Engineer: A tryptophan sits in a loop at this site, beside a patch of mostly hydrophobic residues. The target is a DUF4143 domain-containing protein from Phocaeicola vulgatus: MQEPEGEYDTLSNYLGYIEEAFLAYKTERYNIKGKDVVAGNCKYYLNDLSFKNFLYPGFAYGVGYLLENAVYLELRRLGYIVYTGSFRDKEVDFVAMKDDRVIYLQATYMLETAQTMEREYAPLLTIGDNYEKYVVSMDEVQFPSNEGVRHIQAWNLKEIL

The starting design is a 90-residue minibinder: MSRYSEAEVERLAEELLRRLAEASERAPDPEALARDALRIGRDFGFNEFQLHLLLILVAPAEAVKGGSEGAKEAVRRMLRSYARSVLRSQ

Predicted complex (target, then binder):
């Protein structure tokens, strides 16, 4: 969930209470070009996926967010500092940092169409640095590398981390 | 080094799918199914991240009630492939 800055102070207060109750982790935004954390809207990930996703109507419509949240928790468990990436007018799901390593990741449930593949790969392809770039999905098959952006199935994520 | 042969992987994956299908038929609500799926996954040695992915694959099976048989089989195929992958990693 992302909040608009300054206009929704009441919502920001509720999110702060949720964080204090240890129900969610706050993820700051990282300006990829400027290499700095930026103030403003933050993303929140639940600390327990079974709590949210089976209690809300429309659960099936949230599988993409479920996967995104699961990847966040695994990165955190493996010791990565995790940000939401910002690059011009695009968002990258994760900028994960540990020791000297920086990894950019996009998480999507399925890469079903050329349109979906373009949507998930394009933000990573526009980043002009040489850090590792991955698209993580639940697809049964592993897709080949695309201009330095690699695909990995979610259950194989530990192999690259 | 794998704990299981390919034949054992196939047998365990099919047993896991059978138990998940039974849990889906019996569960009174999605929360009960989630708890059963987590318990079943733990019985098969899934770690915490693997359990989260399991829930992500079980959820579409519930959401496609009244969906086409093709959609149901696609979800089942994904779940089977995932189960095999996890069991091979043990």
């Amino acid at each position: 969930m992302q909040e608009p800055e300054g206009e929704y102070d009441t919502l920001s207060n509720y999110l702060g209470y949720i964080e204090e109750a240890f129900l969610a982790y706050k993820t700051e935004r990282y300006n990829i070009k400027g290499k700095d954390v930026v103030a403003g809207n933050c993303k929140y990930y639940l600390n327990d996926l079974s709590f949210k996703n089976f209690l809300y109507p429309g659960f099936a419509y949230g599988v993409g967010y479920l996967l995104e949240n699961a990847v966040y928790l695994e990165l955190r468990r493996l010791g990565y500092i995790v940000y939401t990436g910002s690059f011009r007018d695009k968002e990258v799901d994760f900028v994960a940092m540990k020791d000297d390593r920086v990894i950019y990741l996009q998480a999507t449930y399925m890469l079903e169409t050329a349109q979906t593949m373009e949507r998930e790969y394009a933000p990573l392809l526009t980043i002009g640095d040489n850090y590792e770039k991955y698209v993580v999905s639940m697809d049964e098959v592993q897709f080949p590398s695309n201009e330095g952006v690699r695909h990995i199935q979610a259950w194989n994520l530990k192999e690259i981390l | 080094m794998s704990r299981y042969s390919e034949a054992e992987v196939e047998r365990l994956a099919e047993e896991l799918l059978r138990r998940l299908a039974e849990a889906s038929e019996r569960a009174p609500d999605p929360e009960a199914l989630a708890r059963d799926a987590l318990r079943i996954g733990r019985d098969f040695g899934f770690n915490e991240f693997q359990l989260h992915l399991l829930l992500i694959l079980v959820a579409p099976a519930e959401a496609v009630k009244g969906g086409s048989e093709g959609a149901k089989e696609a979800v089942r195929r994904m779940l089977r492939s995932y189960a095999r992958s996890v069991l091979r990693s043990q």

How do they meet?

Analyst: The structures and the binding changes are all computed, not measured. The binder's third helix lies across the hydrophobic patch, while its fourth reaches that tryptophan, the target's Trp155.

Engineer: The first trial changes the binder's phenylalanine 49 to serine. What happens?

Analyst: It is predicted to bind far worse. Phe49, in the third helix, rests against the target's Ala70, Glu74, Ala154 and Leu157. With serine, no reliable binding pose emerges, probably because a small polar side chain cannot fill the ring's space.

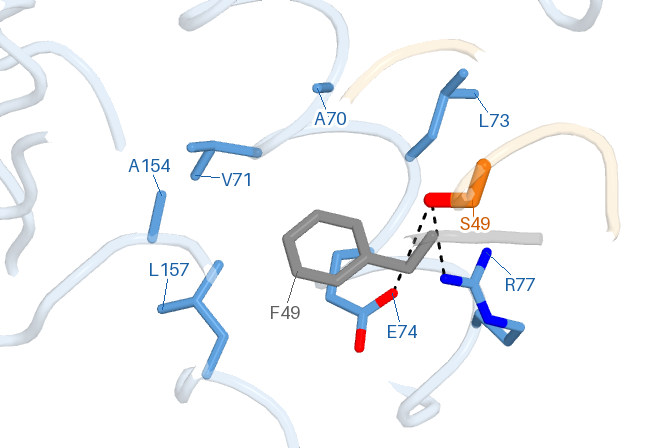
Phenylalanine 49 to serine near target Ala70, Glu74, Ala154 and Leu157, with the old side chain gray, the new one orange and target residues blue. The close-ups each come from a single predicted structure, whose polar contacts are dashed; the text goes by what most predictions agree on, which may be fewer bonds.

Engineer: What about alanine 59 to lysine with arginine 77 to aspartate?

Analyst: Predicted affinity decreases sharply. The binder's Ala59 touches target Phe59, and its Arg77 grazes target Glu140. The variant's placement is uncertain. Lysine may suit an aromatic neighbour poorly, or aspartate may repel the glutamate, but the effects cannot be separated.

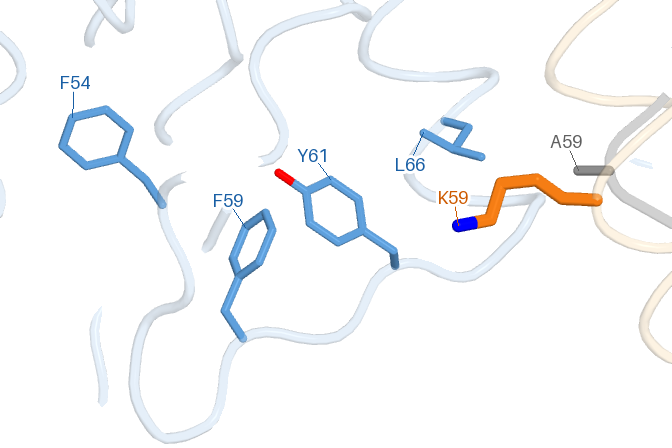
Alanine 59 to lysine near target Phe54, Phe59 and Leu66.

Engineer: And glycine 70 to glutamate?

Analyst: That is predicted to be harmless, with no gain either. Neither residue at this fourth-helix position keeps contact with the target. The starting design remains the best so far.

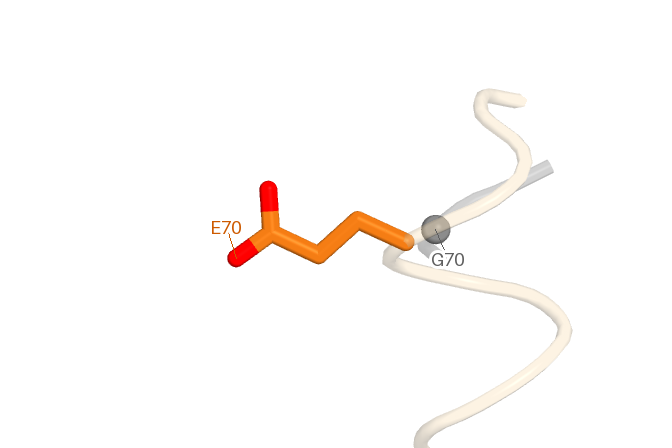
Glycine 70 to glutamate, with no target residue close enough to draw.

Engineer: How does leucine 53 to phenylalanine fare?

Analyst: It is predicted to be very harmful. Leu53, in the third helix, nestles among the target's Met138, Ala154 and Trp155. Phenylalanine leaves no convincing pose, suggesting that its rigid ring is too bulky there.

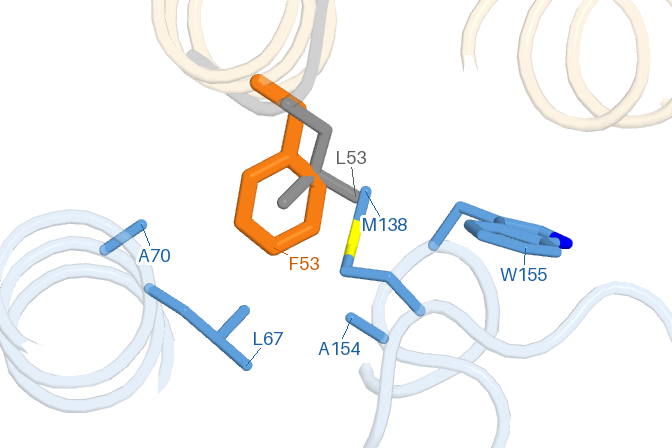
Leucine 53 to phenylalanine near target Met138, Ala154 and Trp155.

Engineer: What does tyrosine 82 to leucine do?

Analyst: It is predicted to boost binding greatly, and becomes the best design so far. Both residues lean on target Trp155, but now the binder's Ser81 also touches it, and Ser85 hydrogen-bonds to its backbone. The smaller side chain may let the fourth helix settle closer.

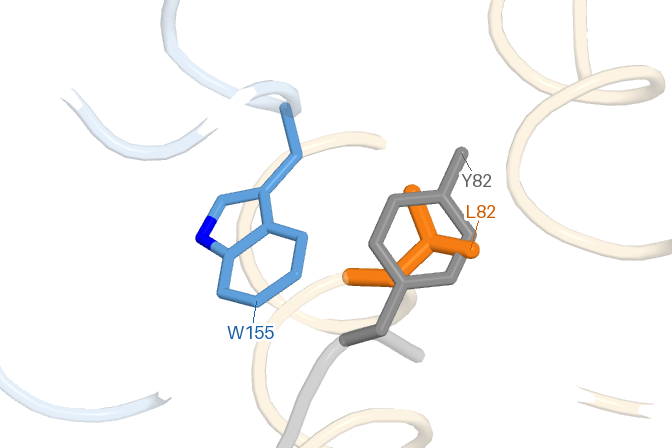
Tyrosine 82 to leucine beside target Trp155.

Engineer: On that design, what about proline 60 to glutamate?

Analyst: Predicted affinity increases, so Glu60 is carried forward with Leu82. Like the proline, it touches the target's Val63 and Tyr109, while the binder's Phe49 gains target Val71. Removing proline may relax the third helix, though the contacts do not establish that.

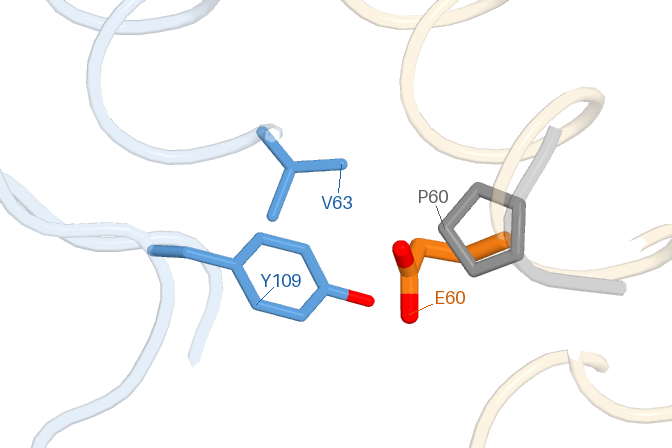
Proline 60 to glutamate beside target Val63 and Tyr109.

Engineer: And leucine 53 to lysine?

Analyst: This is predicted to diminish binding severely. Leucine's fit against the target's Met138, Ala154 and Trp155 gives way to an uncertain pose. Burying a charge among them is probably costly.

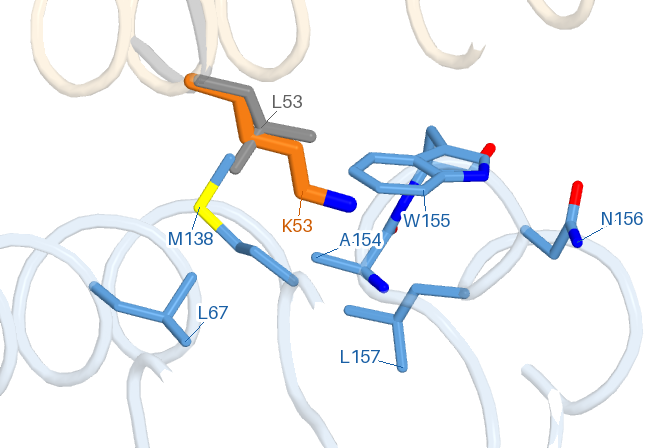
Leucine 53 to lysine, laid onto the earlier design's pose, near target Met138, Ala154 and Trp155.

Engineer: Next comes glutamate 60 to arginine with serine 81 to tyrosine.

Analyst: The pair is predicted to bind worse. Arg60 only brushes the target's Val63 and Tyr109. Tyr81 keeps target Trp155 and adds Glu140, but the binder's Ser85 loses its backbone hydrogen bond. Looser packing or crowding near the tryptophan could be responsible.

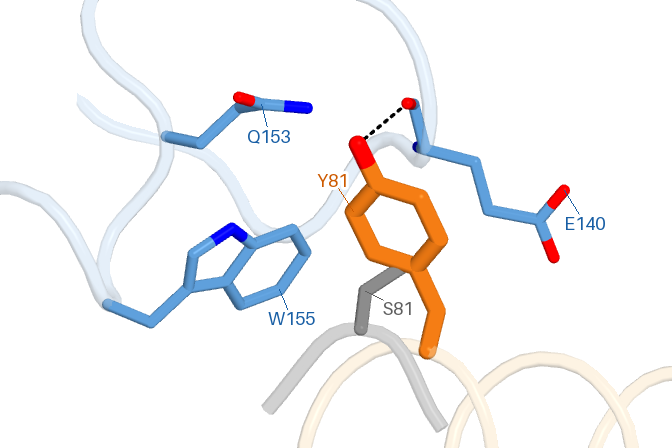
Serine 81 to tyrosine near target Glu140, Gln153 and Trp155.

Engineer: What of leucine 57 to tyrosine with arginine 77 to isoleucine?

Analyst: Together they are predicted to be harmful. Leu57 touches target Met138; tyrosine also hydrogen-bonds to its backbone and reaches Tyr109 and Trp155. The binder gains contact with target Phe51 too. However, Ile77 cannot keep arginine's salt bridge to target Glu140, and the binder's Ser81 contact and Ser85 hydrogen bond with Trp155 disappear. Those losses seemingly outweigh the gains.

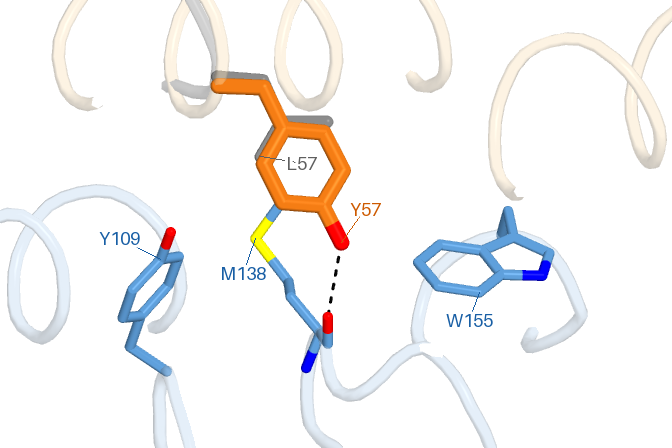
Leucine 57 to tyrosine near target Tyr109, Met138 and Trp155.

Engineer: How about alanine 59 to valine?

Analyst: Predicted affinity stays about level, so alanine remains. It rests on the target's Phe54 and Leu55 in this design, whereas valine just skims Val63. Either small nonpolar residue seems acceptable.

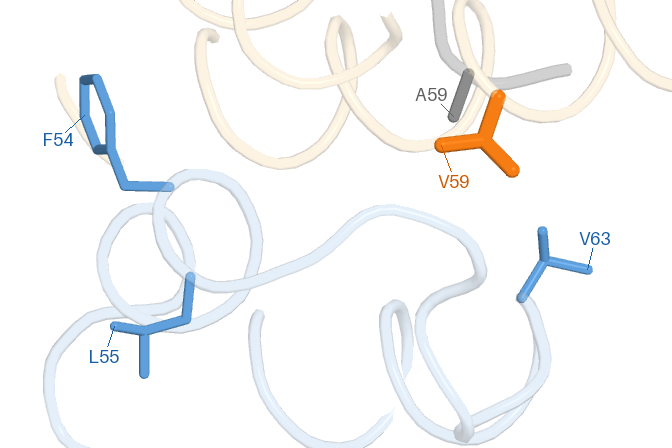
Alanine 59 to valine near target Phe54, Leu55 and Val63.

Engineer: And leucine 53 to isoleucine?

Analyst: Predicted affinity decreases. Isoleucine loses target Trp155 and only grazes Leu67, Met138 and Ala154, while the binder's Ile56 slips off target Tyr109. The size is the same, so branching nearer the backbone probably spoils the fit.

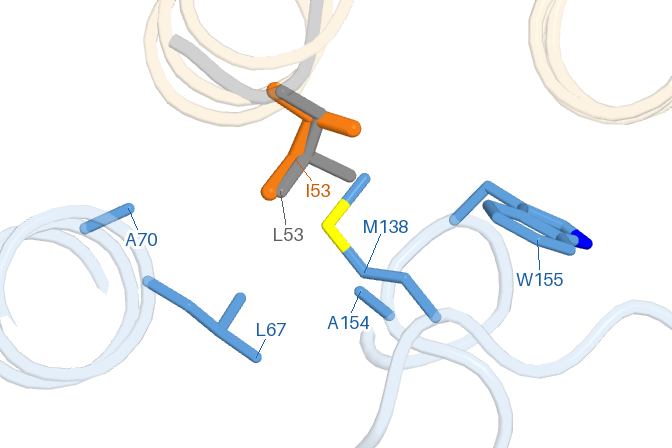
Leucine 53 to isoleucine near target Leu67, Met138, Ala154 and Trp155.

Engineer: What happens with leucine 82 to methionine?

Analyst: It is predicted to bind about equally well, and leucine stays. Methionine still meets target Trp155. The binder's Ser81 gains a hydrogen bond to the backbone of target Glu140, perhaps offsetting the loss of Ser85's bond to Trp155 and Ile56's contact with Tyr109.

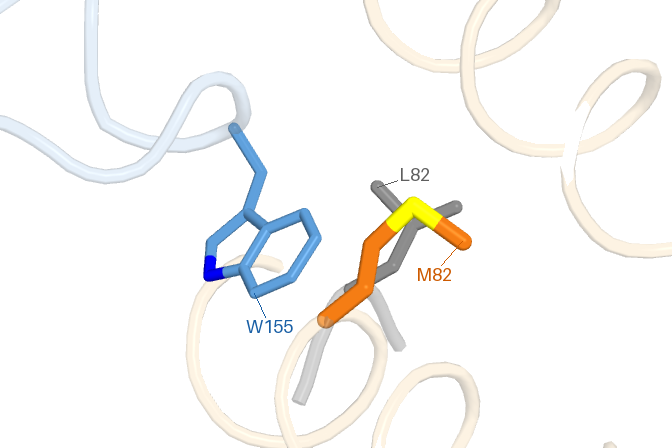
Leucine 82 to methionine beside target Trp155.

Engineer: What about glutamine 50 to histidine with alanine 74 to lysine?

Analyst: They are predicted to be helpful, and both join the best design so far. Neither old residue has a lasting contact. His50 lies against target Trp155 and hydrogen-bonds to its backbone, while Lys74 forms a salt bridge with target Glu112. The binder's Met78 gains target Met138, though Ile56 loses Tyr109. Either new polar pairing, or both, could explain the gain.

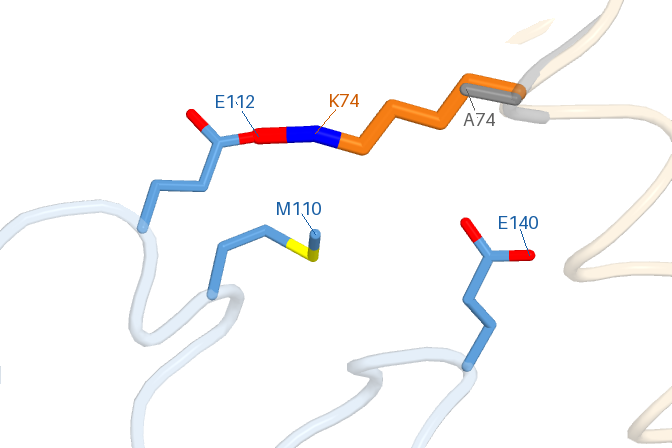
Alanine 74 to lysine near target Met110, Glu112 and Glu140.

Engineer: From there, lysine 74 to arginine with serine 81 to alanine?

Analyst: Predicted binding is essentially unchanged, and neither is kept. Arg74 trades the salt bridge to target Glu112 for contact with Met110, so that bridge appears dispensable. Ala81 touches target Trp155 as serine does.

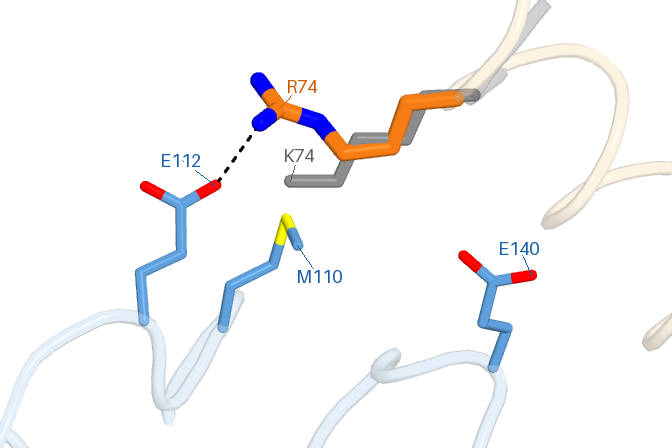
Lysine 74 to arginine near target Met110, Glu112 and Glu140.

Engineer: And glutamate 31 to arginine with alanine 34 to histidine?

Analyst: These second-helix changes are predicted to be harmless, but are not carried forward. Arg31 loses glutamate's salt bridge to target Lys52. His34 rests on target Ser50, whereas alanine grazes Leu55. This edge may be forgiving, or the effects may cancel.

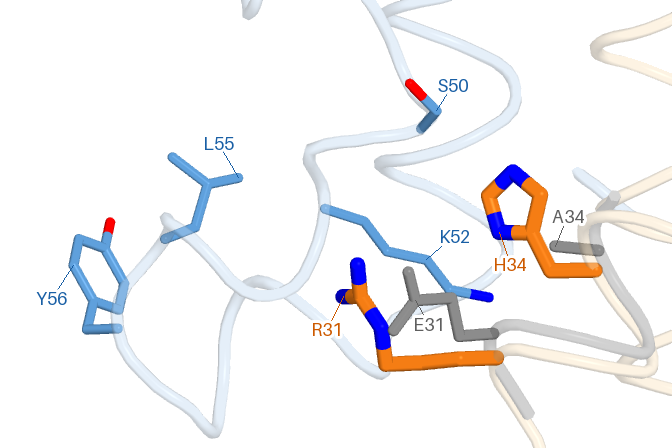
Glutamate 31 to arginine and alanine 34 to histidine near target Ser50, Lys52 and Leu55.

Engineer: How does leucine 53 to glutamate fare?

Analyst: It is predicted to bind much worse. No dependable pose replaces leucine's packing against the target's Met138, Ala154 and Trp155. This pocket apparently rejects either charge.

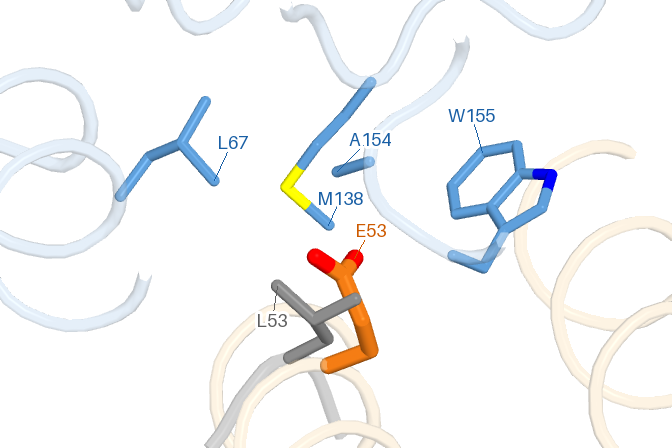
Leucine 53 to glutamate, laid onto the earlier design's pose, near target Met138, Ala154 and Trp155.

Engineer: What does methionine 78 to arginine do?

Analyst: Predicted affinity hardly moves, so methionine stays. Met78 lies on the target's Tyr109 and Met138; arginine hydrogen-bonds to Tyr109 and reaches Met110, Glu140 and Trp155. The binder's Ile56 regains Tyr109, and Glu60 hydrogen-bonds to it but leaves target Val63. Polar contacts seem to replace nonpolar ones about evenly.

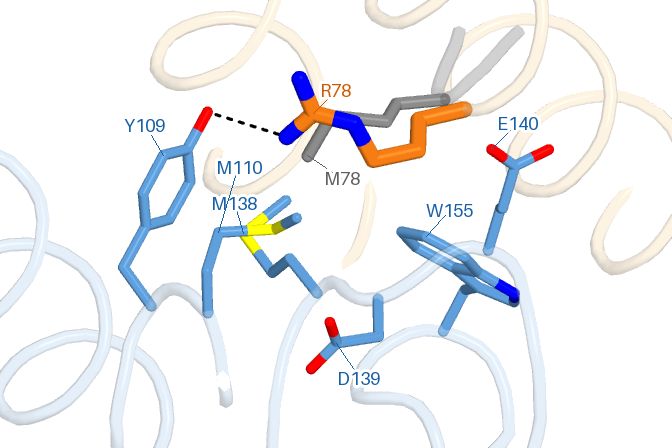
Methionine 78 to arginine near target Tyr109, Met110, Met138, Glu140 and Trp155.

Engineer: And lysine 74 to arginine alone?

Analyst: It is predicted to bind much the same, so lysine remains. This time arginine keeps the salt bridge to target Glu112 and also touches Met110. Either long, positive side chain seems to serve.

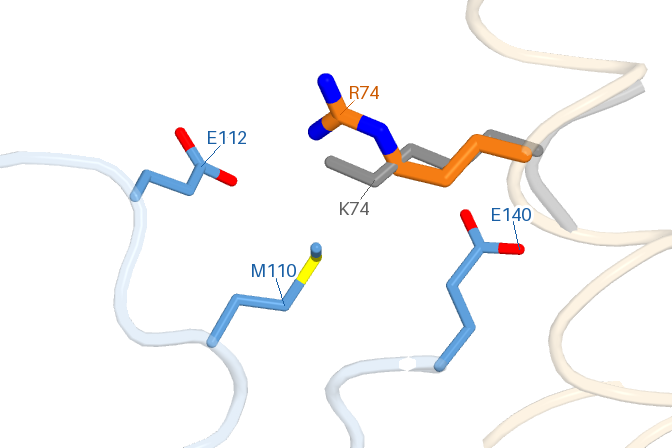
Lysine 74 to arginine near target Met110, Glu112 and Glu140.

Engineer: Which design is best overall?

Analyst: The one carrying His50, Glu60, Lys74 and Leu82, which is predicted to bind far better than the start, with a confidently modelled interface: MSRYSEAEVERLAEELLRRLAEASERAPDPEALARDALRIGRDFGFNEFHLHLLLILVAEAEAVKGGSEGAKEKVRRMLRSLARSVLRSQ

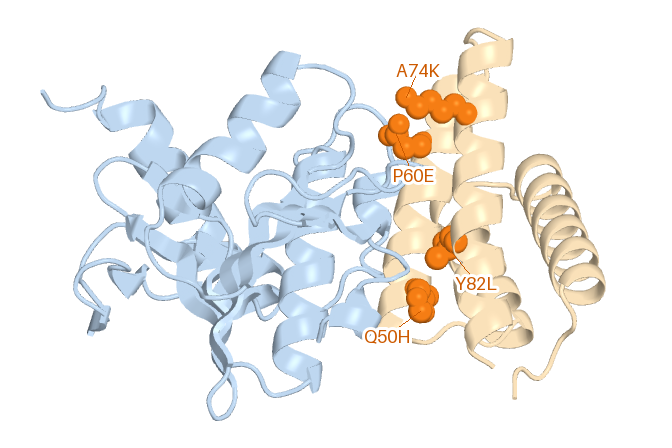
The whole final complex, with the target pale blue, the binder pale orange and side chains that differ from the start as orange spheres.

Engineer: So what does this target want from a binder?

Analyst: The predictions favor a closely fitted hydrophobic centre: the binder's Phe49 against target Ala70, Val71 and Leu157, and its Leu53 against target Met138, Ala154 and Trp155. Around that tryptophan, they favor leucine or methionine over tyrosine at binder position 82 and a small residue at 81, with His50 and Ser85 reaching the target's backbone.

At the binder's edges, they favor glutamate over proline at 60, and accommodate Arg77 facing target Glu140 and lysine or arginine at 74 facing target Glu112. They argue against serine at 49 and against charge, an aromatic ring or even isoleucine at 53. Bulky additions at 57 or 81 also call for caution, although those appear only in paired changes.